# Fitting a minibinder to an NlpC family hydrolase

How does a small helical protein hold on to a surface that mixes positive charge, exposed hydrocarbon and bare backbone? Arginines invite acidic partners, prolines and aromatic rings invite nonpolar ones, and glycines offer no side chain to grip. All of them share one site on our target, a cell wall-associated NlpC family hydrolase from Novosphingobium.

The target sequence: MTEVTMTGESLTGKNLAAAASRLAGTRFAPHGRDPATGLDCLGLLLAAMAACGERPALSAHYSVRRRGEADALATAMRLGLIDANGPVEPGDVLLVRCSPVHVHVLIALGGDRFVHAHAGLGKVVVGARDPDWPLLRHWRLSPSA

The starting minibinder, 63 residues long: SKIVDLAYELLPEYDEFAEENKGKEVFEIHREFSKKVLARSPNYKDFSEKELKEVIDLVRGPN

Co-folded model of the target and the binder:
């Protein structure tokens, strides 16, 4: 969470992208939710949202990421994300299938760049979307959270 | 496949192990989990050591 007074203007796609970008280099940890000890992909999204002033009425359900698309959708809805169409914009959230047993979360920075928590590299990284990871869902912050 | 099926079976155990060991480097968590699974290789008589390593790699993830 930022230490500045939060307003409704703080949680935007642009601000979410900027907050996520600042988390690049943060340690990865399986099920990690604290930047000081490590983040996983859901933890990265939650930390970036917290830096932008998390919506007060929502709490994240942290257990769902590991199992599949349905659990990720339920979490996205609780976080105030809605389906998006068209070009990917800064702050958009992509759900991809990175293996037969894992789904993965990417946060768009614009210009075909994404922030995500990379288990193999042990840290949050910025990179292009892996073409071998099929897109499952494309989400965006609701305008009236 | 039997490799994917066992990976799914081990995911809850991996999740619990990772939580118990949060704060350690991810490579250390993965290495320790690997040793734990491989030590049980007699219980997985339908799997070679190579196949068990493939299962462990799937549980860890490709990213």
């Amino acid at each position: 969470m930022t230490e500045v007074t939060m307003t409704g203007e703080s949680l935007t796609g642009k601000n979410l992208a900027a907050a996520a970008s600042r988390l690049a280099g943060t340690r990865f940890a399986p099920h990690g939710r604290d930047p000081a000890t490590g983040l996983d992909c859901l933890g990265l999204l939650l930390a970036a949202m917290a830096a932008c002033g998390e919506r007060p009425a929502l709490s994240a359900h942290y257990s769902v990421r590991r199992r599949g698309e349905a659990d990720a959708l339920a979490t996205a809805m609780r976080l105030g994300l809605i389906d998006a169409n068209g070009p990917v914009e800064p702050g958009d959230v992509l759900l991809v299938r990175c293996s037969p047993v894992h789904v993965h979360v990417l946060i768009a920075l614009g210009g075909d760049r994404f922030v995500h928590a990379h288990a193999g590299l042990g840290k949050v990284v910025v990179g292009a979307r892996d073409p071998d990871w099929p897109l499952l869902r494309h989400w965006r912050l609701s305008p009236s959270a | 496949s039997k490799i994917v099926d066992l990976a799914y079976e081990l995911l809850p155990e991996y999740d619990e192990f990772a939580e118990e060991n949060k704060g350690k480097e991810v490579f250390e968590i993965h290495r320790e989990f690997s040793k734990k699974v491989l030590a049980r290789s007699p219980n997985y008589k339908d799997f070679s050591e190579k196949e068990l390593k493939e299962v462990i790699d799937l549980v860890r993830g490709p990213n």

Every structure here is predicted, and every outcome comes from comparing computed interfaces rather than from measurement. Each candidate makes one or two swaps in the working design, the best binder so far.

At the start, the binder's first helix runs past the target's P100, V101, R66 and R67. Its second helix meets target F28 and P30, its third hydrogen-bonds to target H102, and its tail reaches target H104, A119 and G120.

## Helix 2 and the tail

The first candidate, V26I, scores about level with the working design. On helix 2, valine and isoleucine both rest against the target's F28 and P30, so the extra carbon finds no new partner. Elsewhere, binder L11 loses touch with target V101. Valine stays.

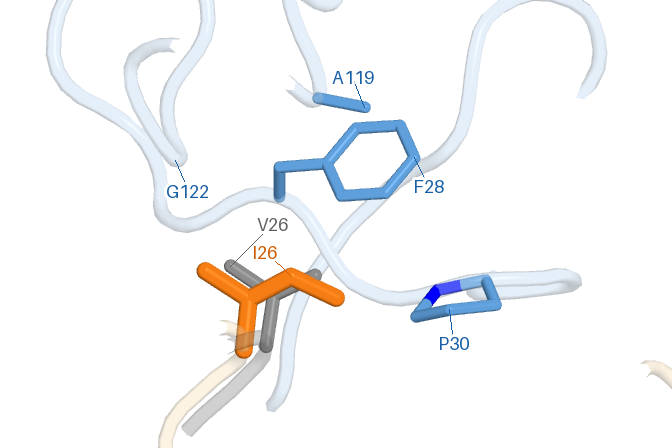
V26I beside target F28 and P30, with the old side chain in gray, the new one in orange and target residues in blue. The close-ups each come from a single predicted structure, whose polar contacts are dashed; the text counts only contacts that most of the models share.

Pairing H30W with N63Q gives a candidate that scores far below the working design. Binder H30, on helix 2, has no steady partner, whereas the terminal N63 hydrogen-bonds to target H104 and, through its backbone, to H118, A119 and G120. The variant cannot be placed reliably on the target. Either the bulky tryptophan or the longer amide could be responsible.

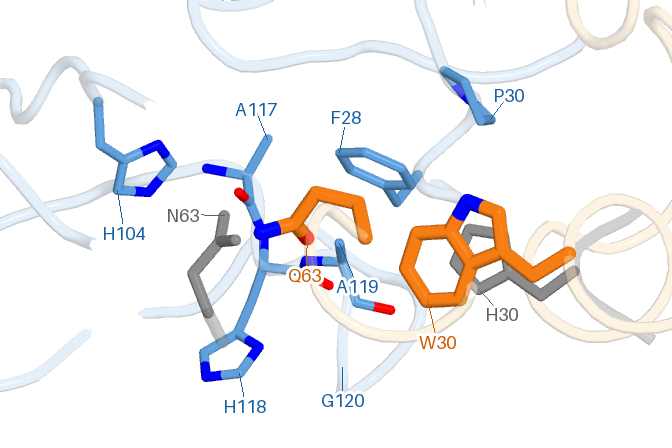
H30W and N63Q overlaid on the earlier pose, with target F28, P30, H104 and H118.

## Helix 1 and the arginine pair

D15I scores below the working design. The aspartate on helix 1 forms salt bridges with the target's R66 and R67, which isoleucine cannot do. The binding pose becomes uncertain, plausibly because two positive charges have lost their partner.

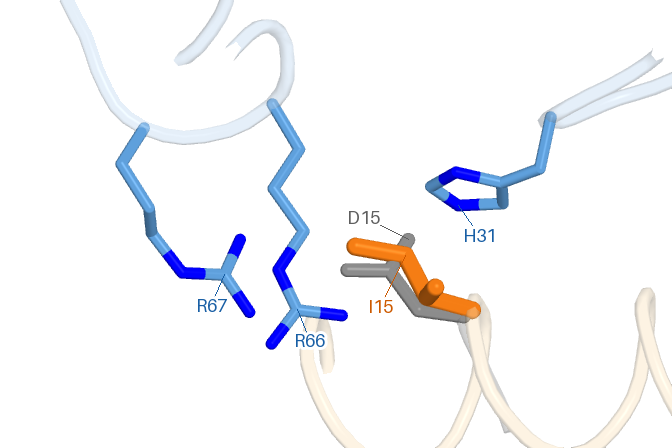
D15I superimposed on the earlier pose, near target H31, R66 and R67.

Together, P12D and N43E score about the same as the working design. On helix 1, the proline only grazes target R66, and its replacement finds no lasting contact. Position 43, on helix 2, has no steady partner in either form. Binder Y8 gains contact with target R67, and binder D15 a salt bridge to target R65, but without net benefit. The pair is set aside.

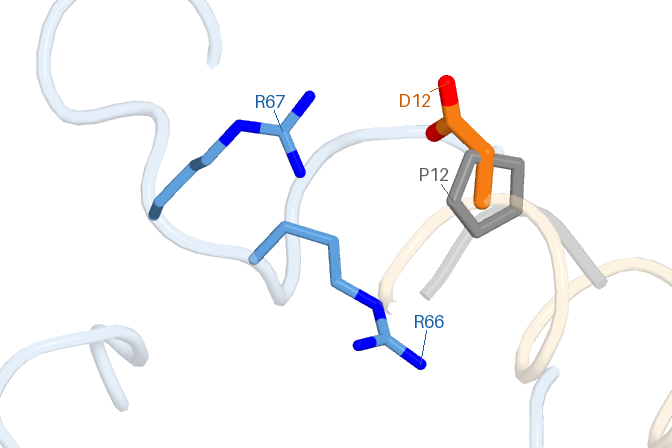
P12D with the target's R66 and R67.

## The tail's proline

With P62T, the candidate scores far below the working design. This tail proline lies against the target's C98 and S99, and threonine leaves the binder with no dependable placement. Proline's ring restricts the backbone and supplies a nonpolar surface, and a small polar residue may replace neither feature well.

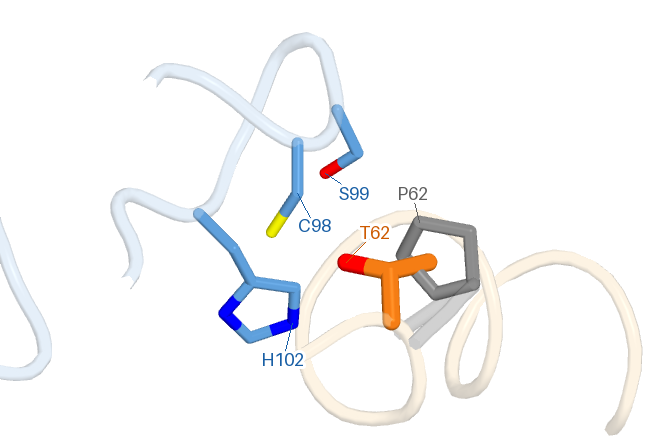
P62T laid over the earlier pose, beside target C98, S99 and H102.

## The target-facing sides of helices 1 and 3

The combination of D15F and L58Y scores far below the working design. It removes the acid facing the target's arginine pair and puts a larger ring on helix 3, where leucine touches target P100. No convincing pose emerges, and the two effects cannot be separated.

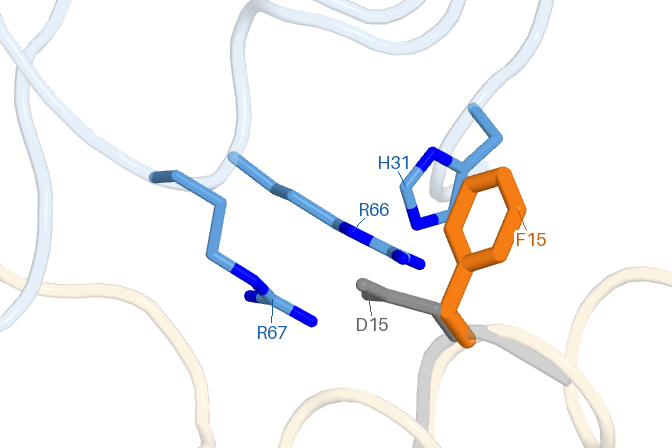
D15F on the earlier pose, with target H31, R66 and R67.

D15N scores far below the working design as well. Asparagine is close to aspartate in size and still makes hydrogen bonds, but it is neutral and cannot form the salt bridges to target R66 and R67. That so small a change unsettles the predicted complex suggests the charge itself matters.

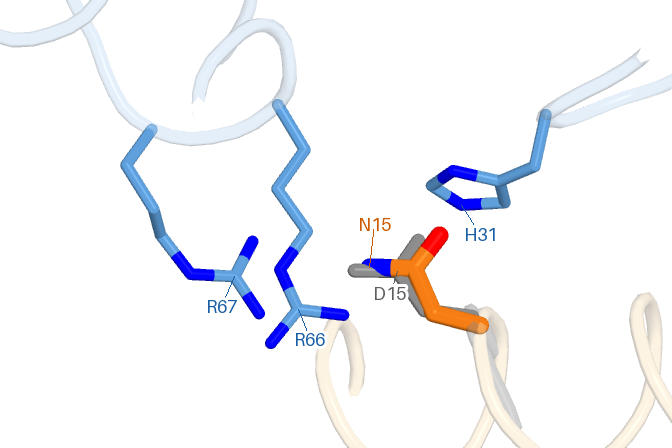
D15N overlaid on the earlier pose, near target H31, R66 and R67.

Next comes D15L, which scores far below the working design. Leucine usually suits a helix, yet it offers the target's arginines no countercharge, and the pose is again unreliable. Lost charge fits every replacement tried here, though the contacts do not explain why isoleucine costs less.

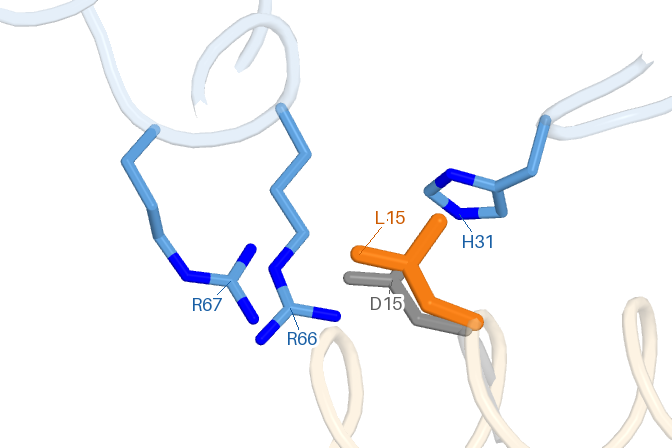
D15L placed on the earlier pose, among target H31, R66 and R67.

A candidate carrying L11F and E19Q scores far below the working design. Both sit on helix 1, where L11 leans on target V101 and E19 brushes target H31. The variant has no trustworthy pose. The ring may crowd a spot suited to leucine, or losing an acid may hurt near this arginine-rich surface.

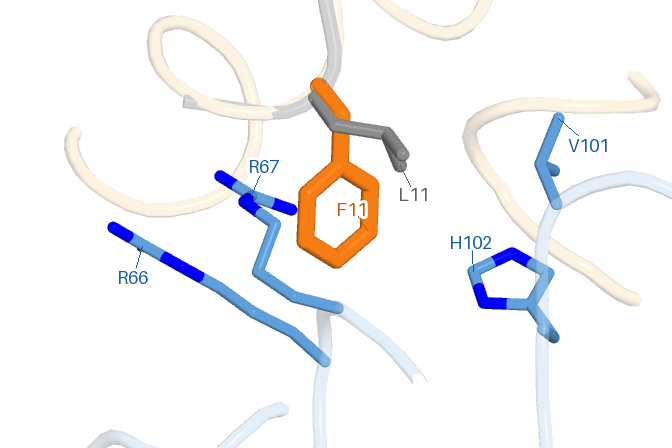
L11F superimposed on the earlier pose, with target R66, R67, V101 and H102.

## Around the target's prolines

V26Y scores below the working design. Valine fits against the target's F28 and P30, while the tyrosine variant cannot be positioned with confidence. Since isoleucine is tolerated, the long, hydroxyl-tipped ring is probably a poor shape for this patch.

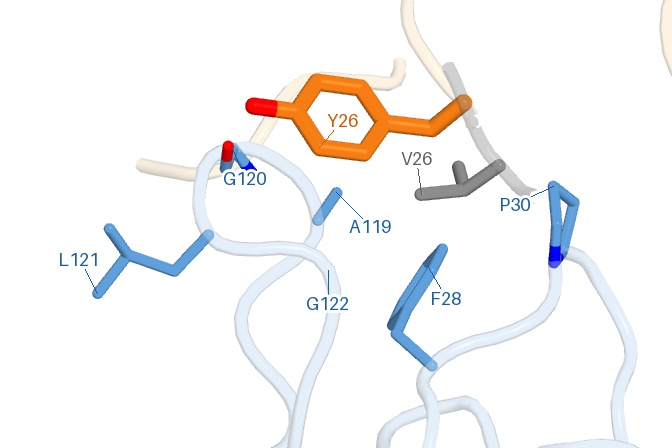
V26Y on the earlier pose, with target F28, P30 and A119 through G122.

Swapping in both Y14F and L58R produces a score below the working design's. Y14, on helix 1, skims target P30 and loses only its hydroxyl. At binder position 58, a positive charge replaces the leucine lying against target P100. That is the harsher change chemically, but either swap could account for the uncertain pose.

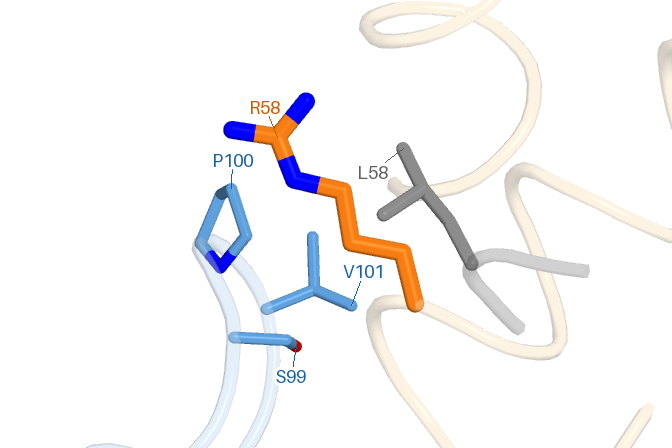
L58R laid over the earlier pose, beside target S99, P100 and V101.

V59Q with N63G also scores below the working design, and its placement is doubtful. V59, on helix 3, hydrogen-bonds to target H102 through its backbone, which glutamine could do in principle. Glycine removes the tail side chain that meets target H104 and W133, and adds flexibility. Neither swap is tested alone.

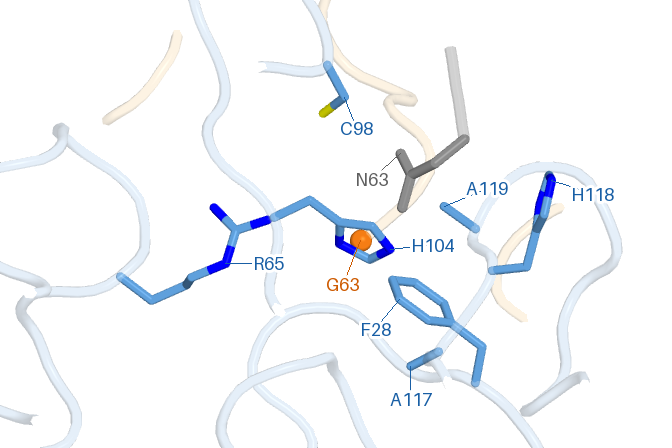
N63G overlaid on the earlier pose, near target C98, H104, H118 and A119.

## Facing the target's arginines

P12D on its own scores above the working design and is carried forward. Where proline grazed target R66, aspartate now makes a salt bridge with target R67, a likely source of the gain. Other contacts shift too: binder F27 reaches target G122, binder D15 gives up its bridge to target R66, and binder L58 leaves target P100. The earlier level result suggests that N43E offsets the benefit, although the contacts do not show how.

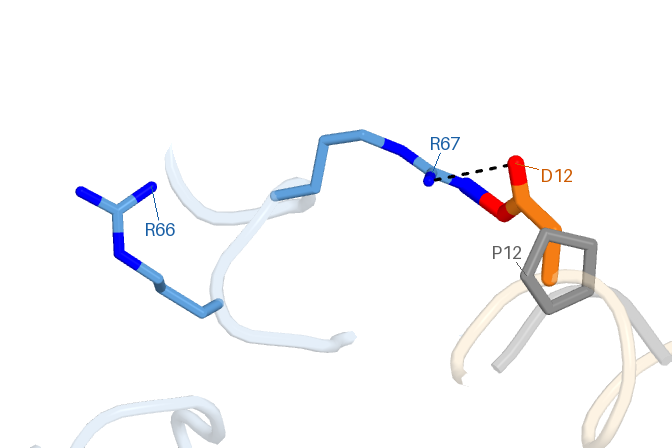
P12D next to target R66 and R67.

Adding Y8E and E25D gives a candidate that scores above this working design, and both are kept. On helix 1, tyrosine's hydrogen bond to the backbone of target P100 gives way to a glutamate salt bridge with target R67, while contact with target V101 survives. In the following loop, the shorter D25 only brushes target R27, where E25 formed a salt bridge. Binder F27 also spreads onto target G120 and L121. The new contacts may outweigh the lost ones, but the credit belongs to the pair.

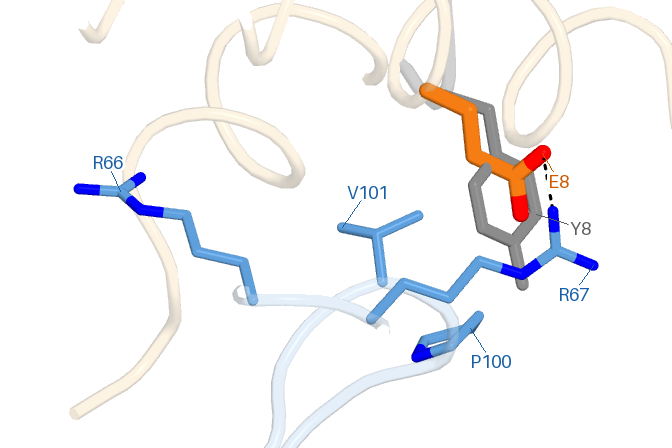
Y8E among target R66, R67, P100 and V101.

## Along the target's glycine-rich turn

R60A and P62M together score above the working design and become part of it. On helix 3, arginine has only glancing contact with target R66 and H102, as alanine does with target H102 and A119. In the tail, methionine settles against target A119 and G120 instead of proline's partners, C98 and S99, while binder N63 lets go of target C98 and H104. A flexible nonpolar chain may cover the exposed turn well, and removing a positive charge may ease repulsion. Their separate contributions are unknown.

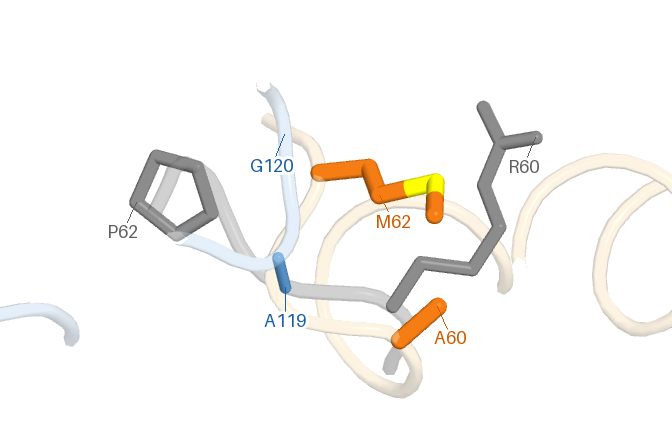
P62M and R60A near target A119 and G120, with the old binder laid onto the new pose.

V26L scores far below the updated working design. Leucine keeps valine's contacts with target F28 and P30 and adds A119, but binder M62 loses that same alanine and binder F27 loses target G120. Valine and isoleucine branch right beside the backbone, whereas leucine and tyrosine carry their bulk farther out, where it may disturb neighbors.

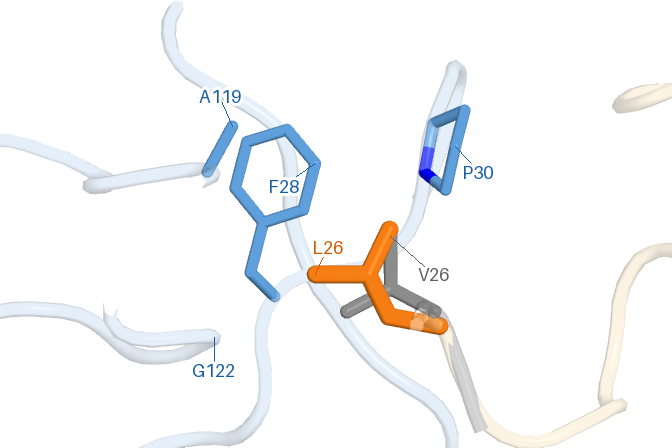
V26L with target F28, P30, A119 and G122.

The candidate combining K22G and F27P scores far below the working design. In the binder's loop, K22 has no steady partner and glycine merely skims target R27. On helix 2, proline loses all of phenylalanine's contact with target G120, L121 and G122. Binder L58 also loses its hydrogen bond to target H102, and binder M62 its contact with target A119. The missing ring is a plausible cause, though both swaps could alter the backbone.

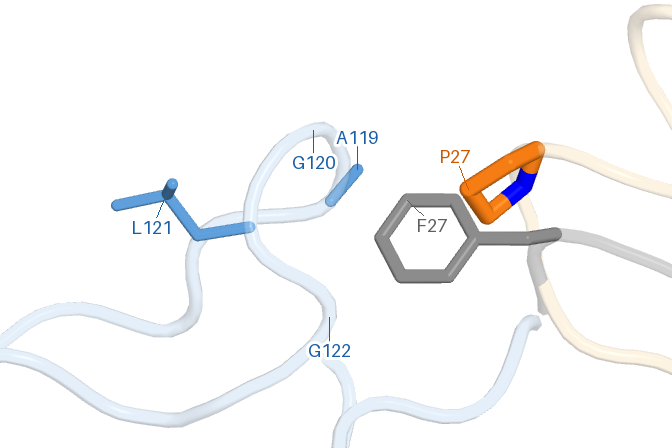
F27P beside the target's A119 through G122.

F27Q plus A60R scores far below the working design. A polar amide replaces the ring covering target G120 through G122, and arginine returns where alanine lightly touched target H102 and A119. No reliable pose results. This fits a role for the binder's phenylalanine without isolating it.

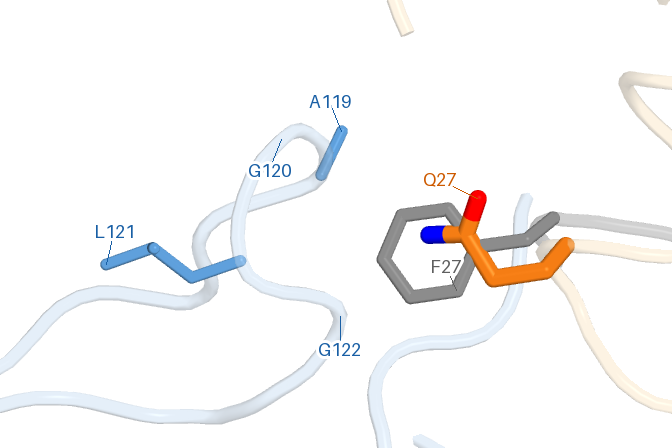
F27Q superimposed on the earlier pose, with target A119 through G122.

## The whole interface

The best design carries Y8E, P12D, E25D, R60A and P62M. It scores far above the start and its predicted interface is confident, though real binding remains untested.

Its sequence: SKIVDLAEELLDEYDEFAEENKGKDVFEIHREFSKKVLARSPNYKDFSEKELKEVIDLVAGMN

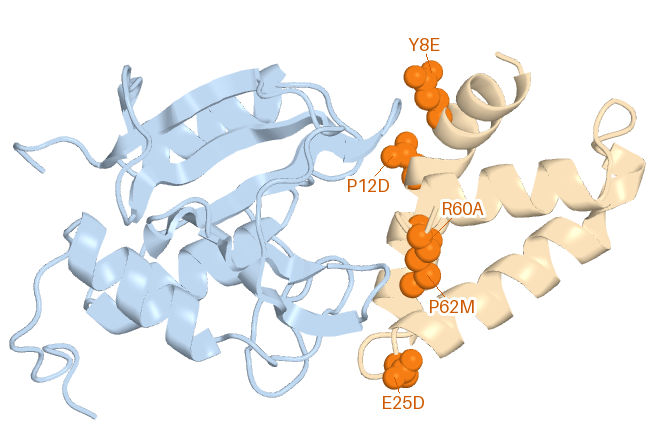
The final complex, with the target in pale blue, the binder in pale orange and side chains that differ from the start as orange spheres.

The predictions favor an acidic face on helix 1, at binder positions 8, 12 and 15, near the target's arginines. Individual pairings are less certain than that overall preference. In the final model, binder D15 hydrogen-bonds to target H31 and binder D25 forms a salt bridge with target R27, while the bridges to target R67 no longer appear as steady contacts.

Around those charges, the models favor closely fitted nonpolar side chains. Binder V4, L11 and L58 cover target P100 and V101, and the backbone at binder positions 58 and 59 hydrogen-bonds to target H102. Binder Y14, A18, V26 and I29 gather around target P30, with valine or isoleucine the preferred shape at 26. The binder's aromatic F27 and flexible M62 cover target A119 through G122, accompanied by a small alanine at binder position 60.

The predictions argue against neutralizing binder D15, placing leucine or tyrosine at 26, or putting threonine at 62. More tentatively, since the evidence comes from paired swaps, they also discourage enlarging L11 or L58 and giving up the ring of F27.